Designing a minibinder against a gamma-glutamylcyclotransferase family protein

The target is a gamma-glutamylcyclotransferase family protein, and its binding site consists mostly of loops, many bearing acidic side chains. The binder has 88 residues, forming four helices and a C-terminal tail.

Target sequence: MHHVFVYGTLRKEQTNAHYMQSAICIADKAWTYGKLFDTNEGYPAMTYSSEEKVYGEVYEVNDDILSKLDELEEYTGNAETDLYDRITQTVYVADREIEAYVYLAQDKNMLKKVIISGDWLKYQQGK

Starting binder: GEMSPEAIRRLAALARMLSRSEDPERRAALKREIARELAKFPPEEVRAFIAYQEVYGGADLSDLAEGADPEAFERFRRRVRRTLRPGA

In silico complex, binder last:
């Protein structure tokens, strides 16, 4: 079993939410340190930041779901070919901390426009 | 015919490898591989893919083809967004 922090299209009611259909949502209001960007292709990407926050959700997933998420995010563990990187990072939920996988932008060309709020859903509503 | 989603992903992965390589010999080999794969598709499709990579993909492939028709580019872009939608 793994924990995954999702901040974009995998979130509830977003275009890829169906990937999480069989997963257990263990936190629907979470954040991690990072900086969020619009790729201008209908999805976001984040980078690490020690001063900014990205808001999202935490799910508990089995190996099968994780494999499907990796395929979606084009993560194989090869930085030469991958679209996203996957790392383990501390995620904050109320007053507790969860170690979770986070998908990060592999590439500077994904970082088209800063999302100042750090929240893809809030940003989508303000468009 | 048109590039399948699988073909687009494969070519995009090669383009990422190219953009991330600094070794001239490897870059030349990757460009040859990309050109070989692109030769399987109609010129209009090839030009649209290359224009797409310049805007969104981070690789400059303009020496392989020029002059994407704006309408063909937009049709290609919409097709990519319909079929290749990551986004954590």
């Amino acid at each position: 079993m793994h924990h995954v922090f999702v901040y974009g299209t995998l979130r509830k009611e977003q275009t890829n939410a169906h990937y999480m259909q069989s997963a257990i949502c263990i936190a629907d209001k979470a954040w991690t340190y990072g900086k969020l960007f619009d790729t201008n292709e209908g999805y976001p990407a984040m980078t690490y930041s020690s001063e900014e926050k990205v808001y999202g959700e935490v799910y508990e997933v089995n190996d099968d779901i994780l494999s499907k998420l990796d395929e979606l995010e084009e993560y194989t563990g090869n930085a030469e070919t991958d679209l996203y990187d996957r790392i383990t990072q501390t995620v904050y939920v109320a007053d507790r901390e969860i170690e979770a996988y986070v998908y990060l932008a592999q590439d500077k060309n994904m970082l088209k426009k800063v999302i100042i709020s750090g929240d893809w859903l809030k940003y989508q509503q303000g468009k | 015919g048109e590039m399948s989603p699988e073909a687009i992903r494969r070519l995009a992965a090669l383009a990422r490898m190219l953009s991330r390589s600094e070794d001239p010999e490897r870059r030349a080999a990757l460009k040859r591989e990309i050109a070989r794969e692109l030769a399987k598709f109609p010129p209009e499709e090839v030009r649209a893919f290359i224009a797409y990579q310049e805007v969104y993909g981070g690789a400059d492939l303009s020496d392989l083809a020029e002059g994407a028709d704006p309408e063909a580019f937009e049709r290609f872009r919409r097709r990519v967004r319909r079929t290749l939608r990551p986004g954590a």

Every structure here, like every gain, loss or neutral result, is a computed estimate rather than a measurement.

At the start, the binder's first two helices face target E74 and the loop from A79 to L83. Its third and fourth helices meet target E41, while its tail reaches target Y7, G8 and T9. Each step is compared with the parent sequence, meaning the best design so far.

Step 1 is Y52I, and predicted binding is reduced. In helix 3, the tyrosine rests against target E41 and hydrogen-bonds to it. Isoleucine has neither the ring nor the hydroxyl, which may explain the loss, although the variant cannot be placed reliably on the target. Y52 stays.

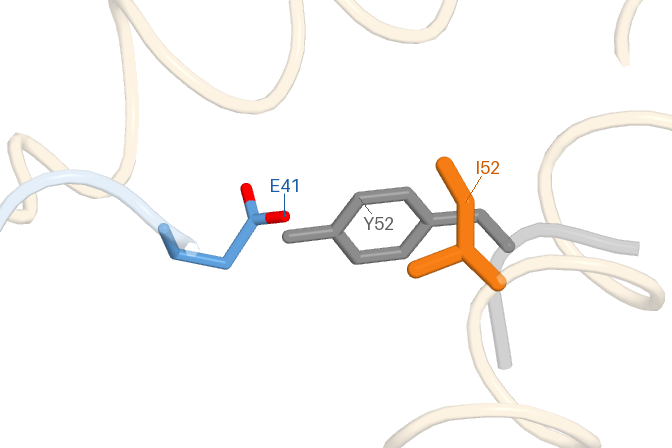
Y52I overlaid on the parent's pose, with the old side chain gray, the new one orange and target E41 blue. These views use one predicted model apiece and draw its polar contacts as dashes; only those that persist from model to model count as bonds in the text.

Step 2 combines R26V and R81W, with a strongly negative predicted effect. R26 in helix 2 forms a salt bridge with target E80, and R81 in helix 4 lies against target E41, hydrogen-bonding to its backbone. Both replacements remove positive charge beside glutamates. No dependable pose emerges, and neither change can be blamed individually.

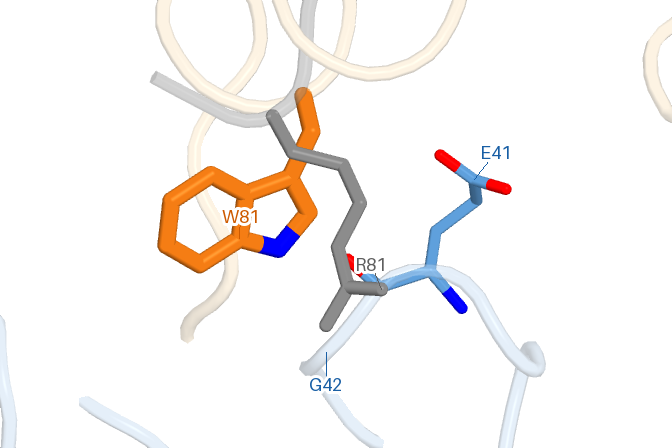
R81W overlaid on the parent's pose, with target E41 and G42.

Step 3, L18T, improves predicted binding. Neither the leucine nor the smaller, more polar threonine makes lasting contact with the target from this helix 1 position, so the contacts offer no explanation. T18 joins the parent sequence.

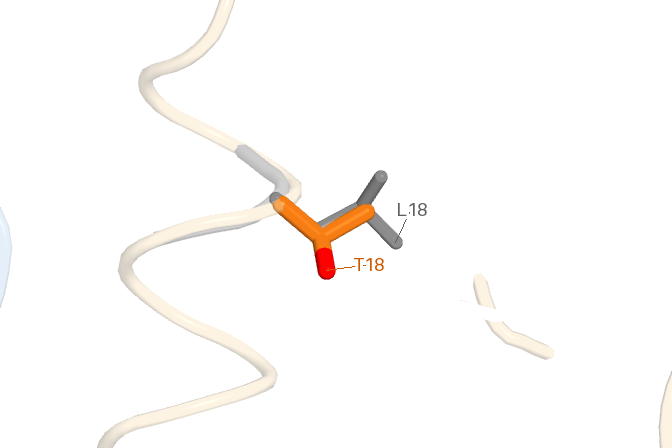
L18T, with no target residue close enough to show.

Step 4 tries R20Y, and predicted binding is essentially unchanged. From helix 1, arginine hydrogen-bonds to the backbone of target A79, E80 and D82 and pairs with D107. With tyrosine the binder shifts, and the new residue touches target D64 and hydrogen-bonds to S67. Binder R16 also trades its salt bridge with target E74 for one with E71. This different arrangement may offset the lost contacts, but the parent keeps R20.

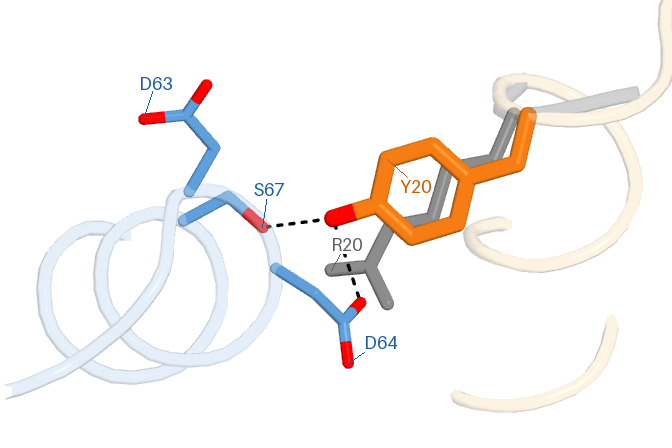
R20Y with the old binder overlaid on the new pose, near target D63, D64 and S67.

Step 5 introduces R78E, which is predicted to stabilize the complex. This helix 4 position has no persistent target contact before or after. The charge reversal could help the binder's own arginine-rich helix, though that is only an inference. E78 is carried forward.

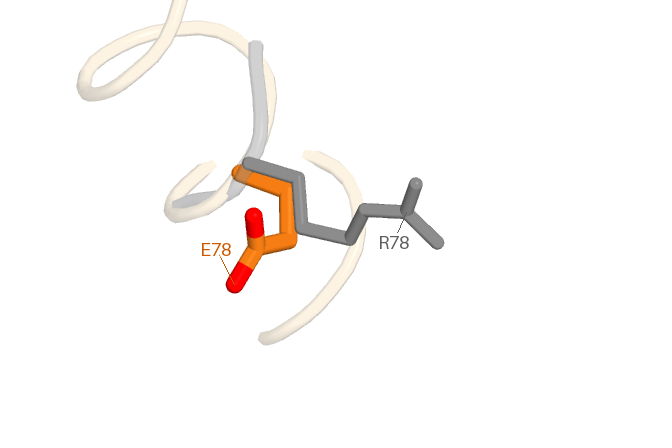
R78E, with no target residue within drawing range.

Step 6 is R20K, and the model makes binding much less likely. Lysine still touches target E80 and hydrogen-bonds to the A79 backbone, but loses the D82 backbone bond, the Q106 contact and the D107 salt bridge. Charge alone seems insufficient in this pose, where arginine's broad guanidinium group can serve several acceptors at once.

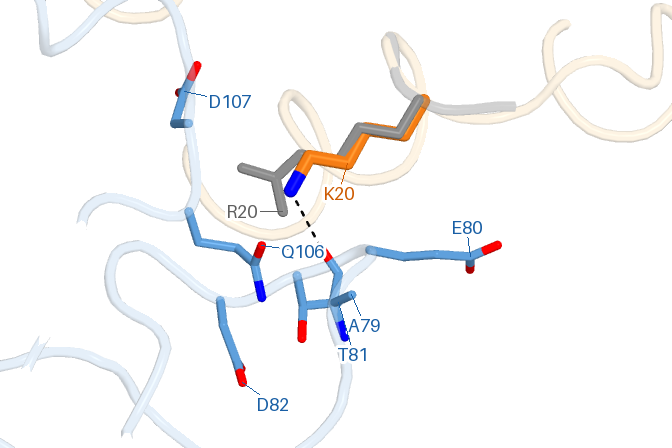
R20K beside target A79, E80, D82, Q106 and D107.

Step 7 pairs R32E with R85Q, and the predicted effect is positive. Position 32, in helix 2, stays clear of the target. In the tail, Q85 preserves the arginine's backbone bond to target N16 and its contact with Y43, while adding hydrogen bonds to T15 and the backbone of E41 and G42. Binder G87 loses one bond to target T9. A shorter amide that can both donate and accept plausibly suits this spot, but the credit cannot be divided between the changes. Both are kept.

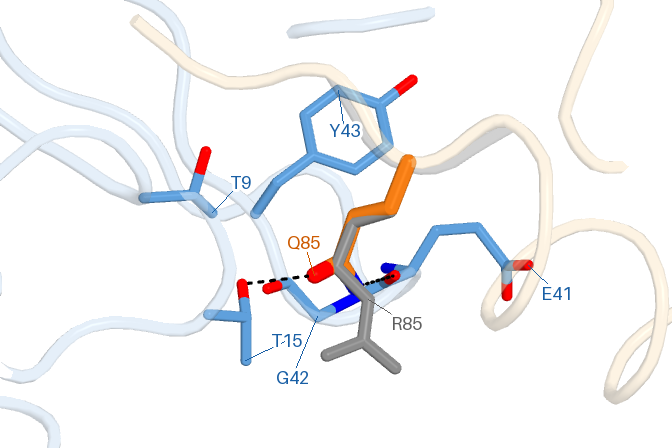
R85Q among target T9, T15, E41, G42 and Y43.

Step 8 puts R20Y into the updated parent, and predicted binding is reduced. The binder again shifts, with tyrosine hydrogen-bonding to target S67 and the D64 backbone. Binder Y52 and Y56 now meet target E74, which R9 and R16 have left. The alternative arrangement apparently falls short of this parent, so R20 remains.

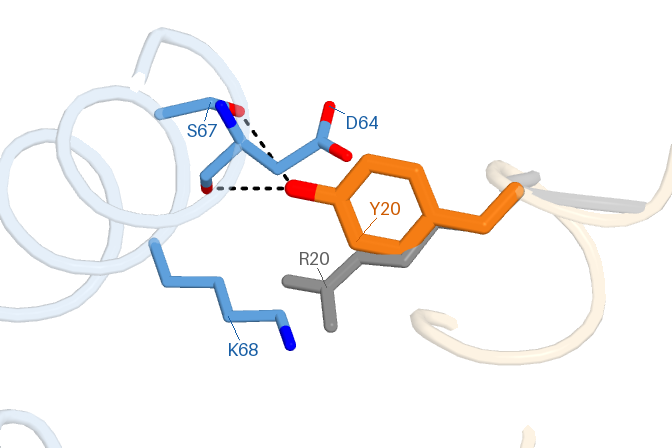
R20Y with the old binder overlaid on the new pose, near target D64, S67 and K68.

Step 9, G87K, is predicted to destabilize the complex. This tail glycine bonds through its backbone to target T9 and E73. Lysine gains a salt bridge to target E74 and lies against Y43, L83 and Y84, but the E73 bond disappears, as do hydrogen bonds from binder Y56 and R81 to target E41. Making room for a side chain seems to cost more than the salt bridge returns.

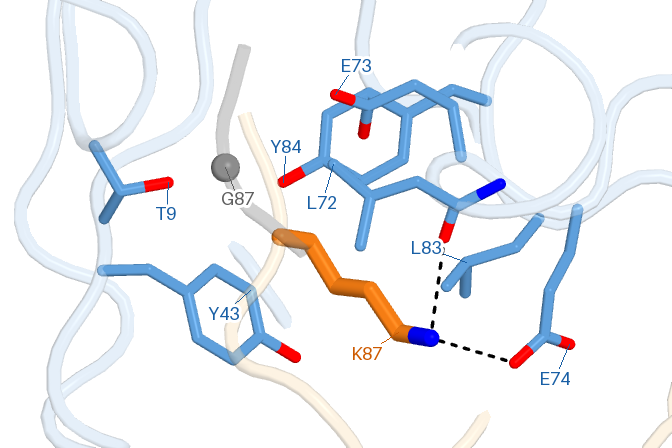
G87K with target T9, Y43, E73, E74, L83 and Y84.

Step 10 combines Y52P and R81L, and predicted binding is greatly reduced. Both original residues touch and hydrogen-bond to target E41. P52 no longer holds any target contact, and L81 only grazes target E41 and Y43. Neither side chain can donate a hydrogen bond, and proline may also distort helix 3, though their separate effects are unknown.

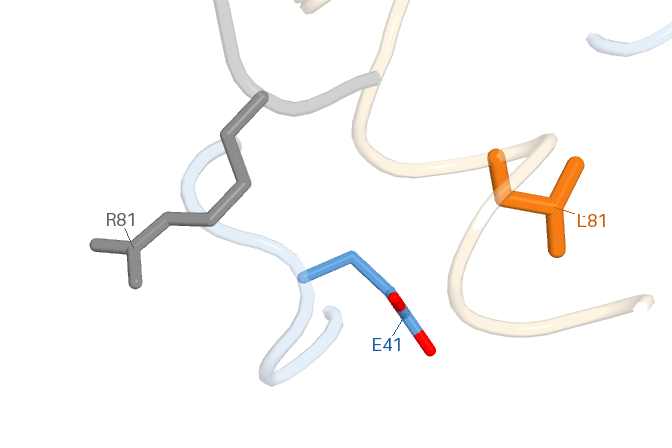
R81L with the old binder overlaid on the new pose, beside target E41.

Step 11 is P86M, whose predicted effect is strongly negative. The tail proline nestles against target Y43, E73, L83 and Y84. Methionine keeps the backbone bond to target T9 but gives up E73 and Y84, touching E74 instead, while binder Q85 loses target T15 and Y43. Proline's compact, rigid ring probably helps position its neighbors.

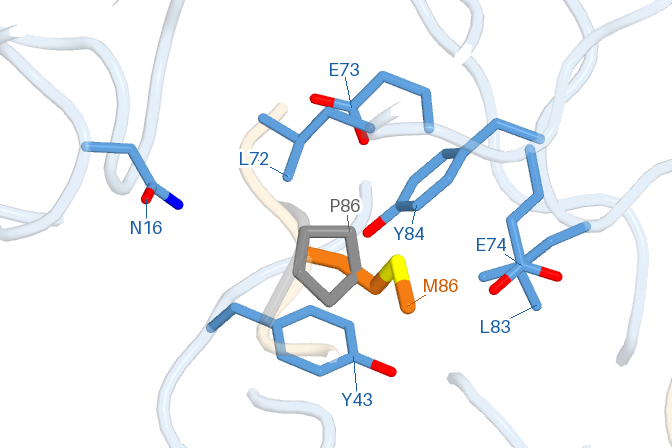
P86M among target Y43, E73, E74, L83 and Y84.

Step 12, G87M, makes the design far less likely to bind, by the model. Methionine retains the backbone bonds to target T9 and E73 and adds contacts with L10, N16, Y19 and L72. However, binder Q85 loses its hydrogen bonds to target T15 and N16. As with lysine, a long side chain here appears to unsettle contacts elsewhere.

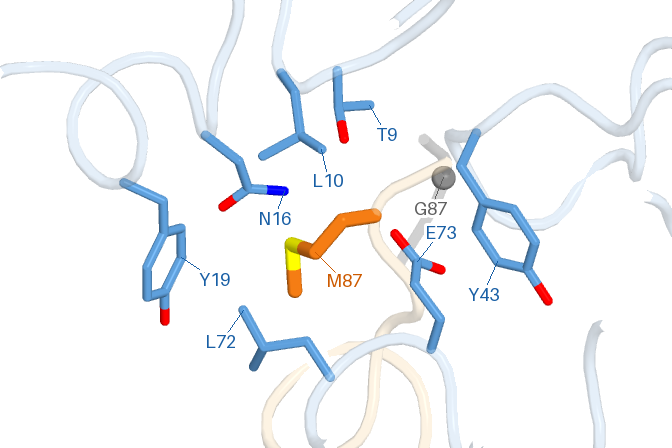
G87M with target T9, L10, N16, Y19, L72 and E73.

Step 13 makes R16E, and predicted binding is sharply reduced. The helix 1 arginine pairs with target E74, hydrogen-bonds to the T81 backbone and leans on D82 and L83. Glutamate would probably be repelled by these acidic surroundings, but the variant has no trustworthy pose in which to check.

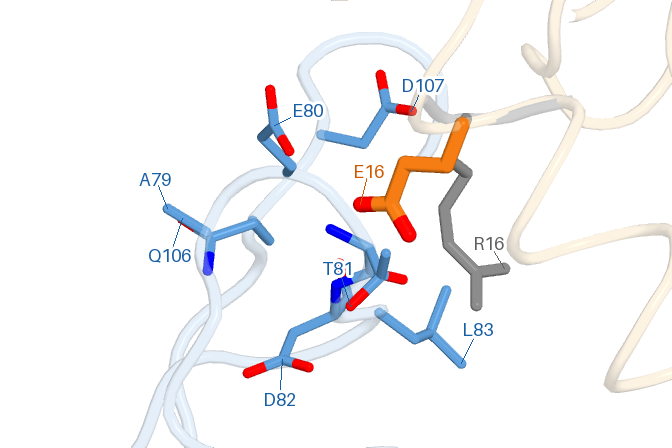
R16E overlaid on the parent's pose, near target E80, T81, D82 and L83.

Step 14 is Y56K, with a roughly neutral predicted effect. The helix 3 tyrosine covers target N40 and E41, hydrogen-bonding to E41 and, through its backbone, to N109. Lysine merely brushes target N109 and K112, and binder Y52 loses its bond to target E41. New bonds from binder G57 to target N109 and binder R81 to the target N40 backbone may compensate. The parent retains Y56.

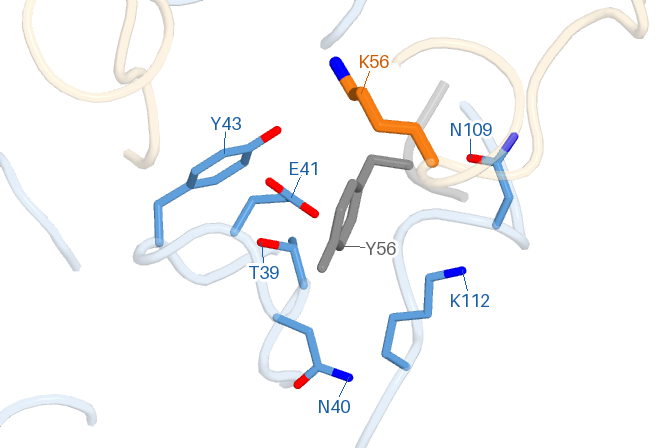
Y56K near target N40, E41, N109 and K112.

Step 15 joins R26N and R81E, which are predicted to destabilize the complex greatly. N26 loses the salt bridge to target E80, and E81 hardly reaches target E41. Binder Y56 and R77 also lose interactions with target E41. Repulsion between the glutamates is plausible, but the two changes cannot be disentangled.

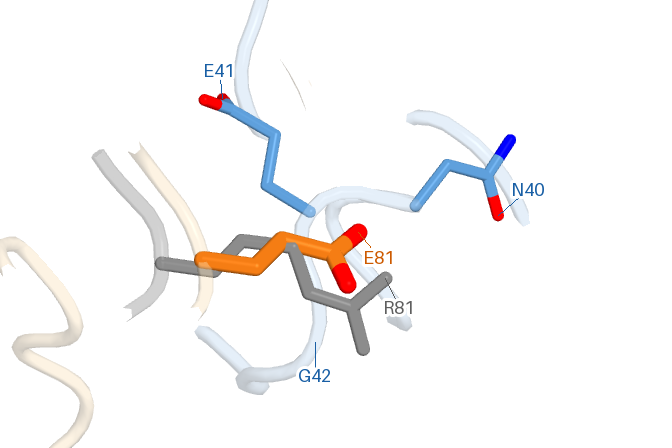
R81E beside target N40, E41 and G42.

Step 16 tests R77M with Q85Y, and the predicted effect is severely negative. In the parent, R77 of helix 4 forms a salt bridge with target E41 and bonds to the N40 backbone, which methionine's side chain cannot do. Tyrosine may be too bulky for Q85's niche by target T15 and G42. Without a reliable pose, either explanation is tentative.

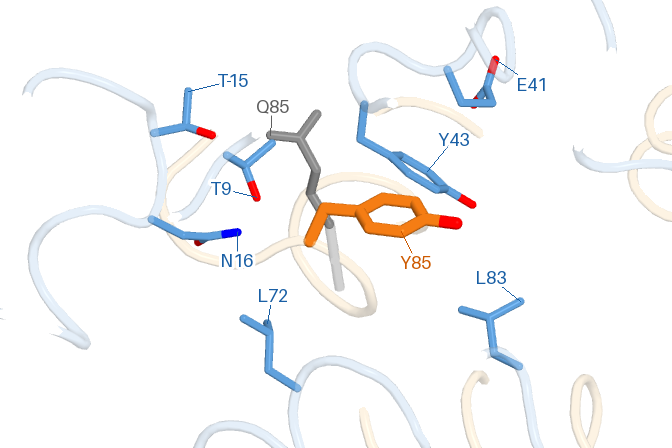
Q85Y overlaid on the parent's pose, among target T15, N16, E41 and Y43.

The best design is the one from step 7, carrying L18T, R32E, R78E and R85Q. Its predicted binding is much improved over the start, and its interface is modelled with confidence.

Final binder: GEMSPEAIRRLAALARMTSRSEDPERRAALKEEIARELAKFPPEEVRAFIAYQEVYGGADLSDLAEGADPEAFERFRERVRRTLQPGA

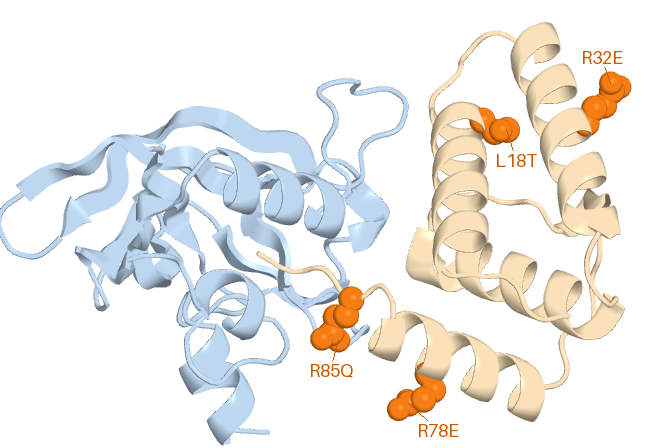
The final complex, with the target pale blue, the binder pale orange and the changed side chains as orange spheres.

The predictions favor arginines facing the target's acidic loops: binder R16 at target E74, and binder R20 at target D107 and the nearby loop backbone. Around target E41, they favor hydrogen-bond donors, namely binder Y52, R77 and R81, while Y56 can give way to lysine. The support for R77 and R81, as for R26 at target E80, comes only from paired changes.

In the tail, the model prefers a compact fit, with glutamine at binder position 85, proline at 86 and glycine at 87, leading to A88, whose backbone bonds to target Y7 and G8. Avoid long replacements at 86 and 87, lysine or tyrosine at 20, and acids facing the acidic loops. Positions outside the interface also deserve attention, since L18T and R78E each improve predicted binding without steady target contact.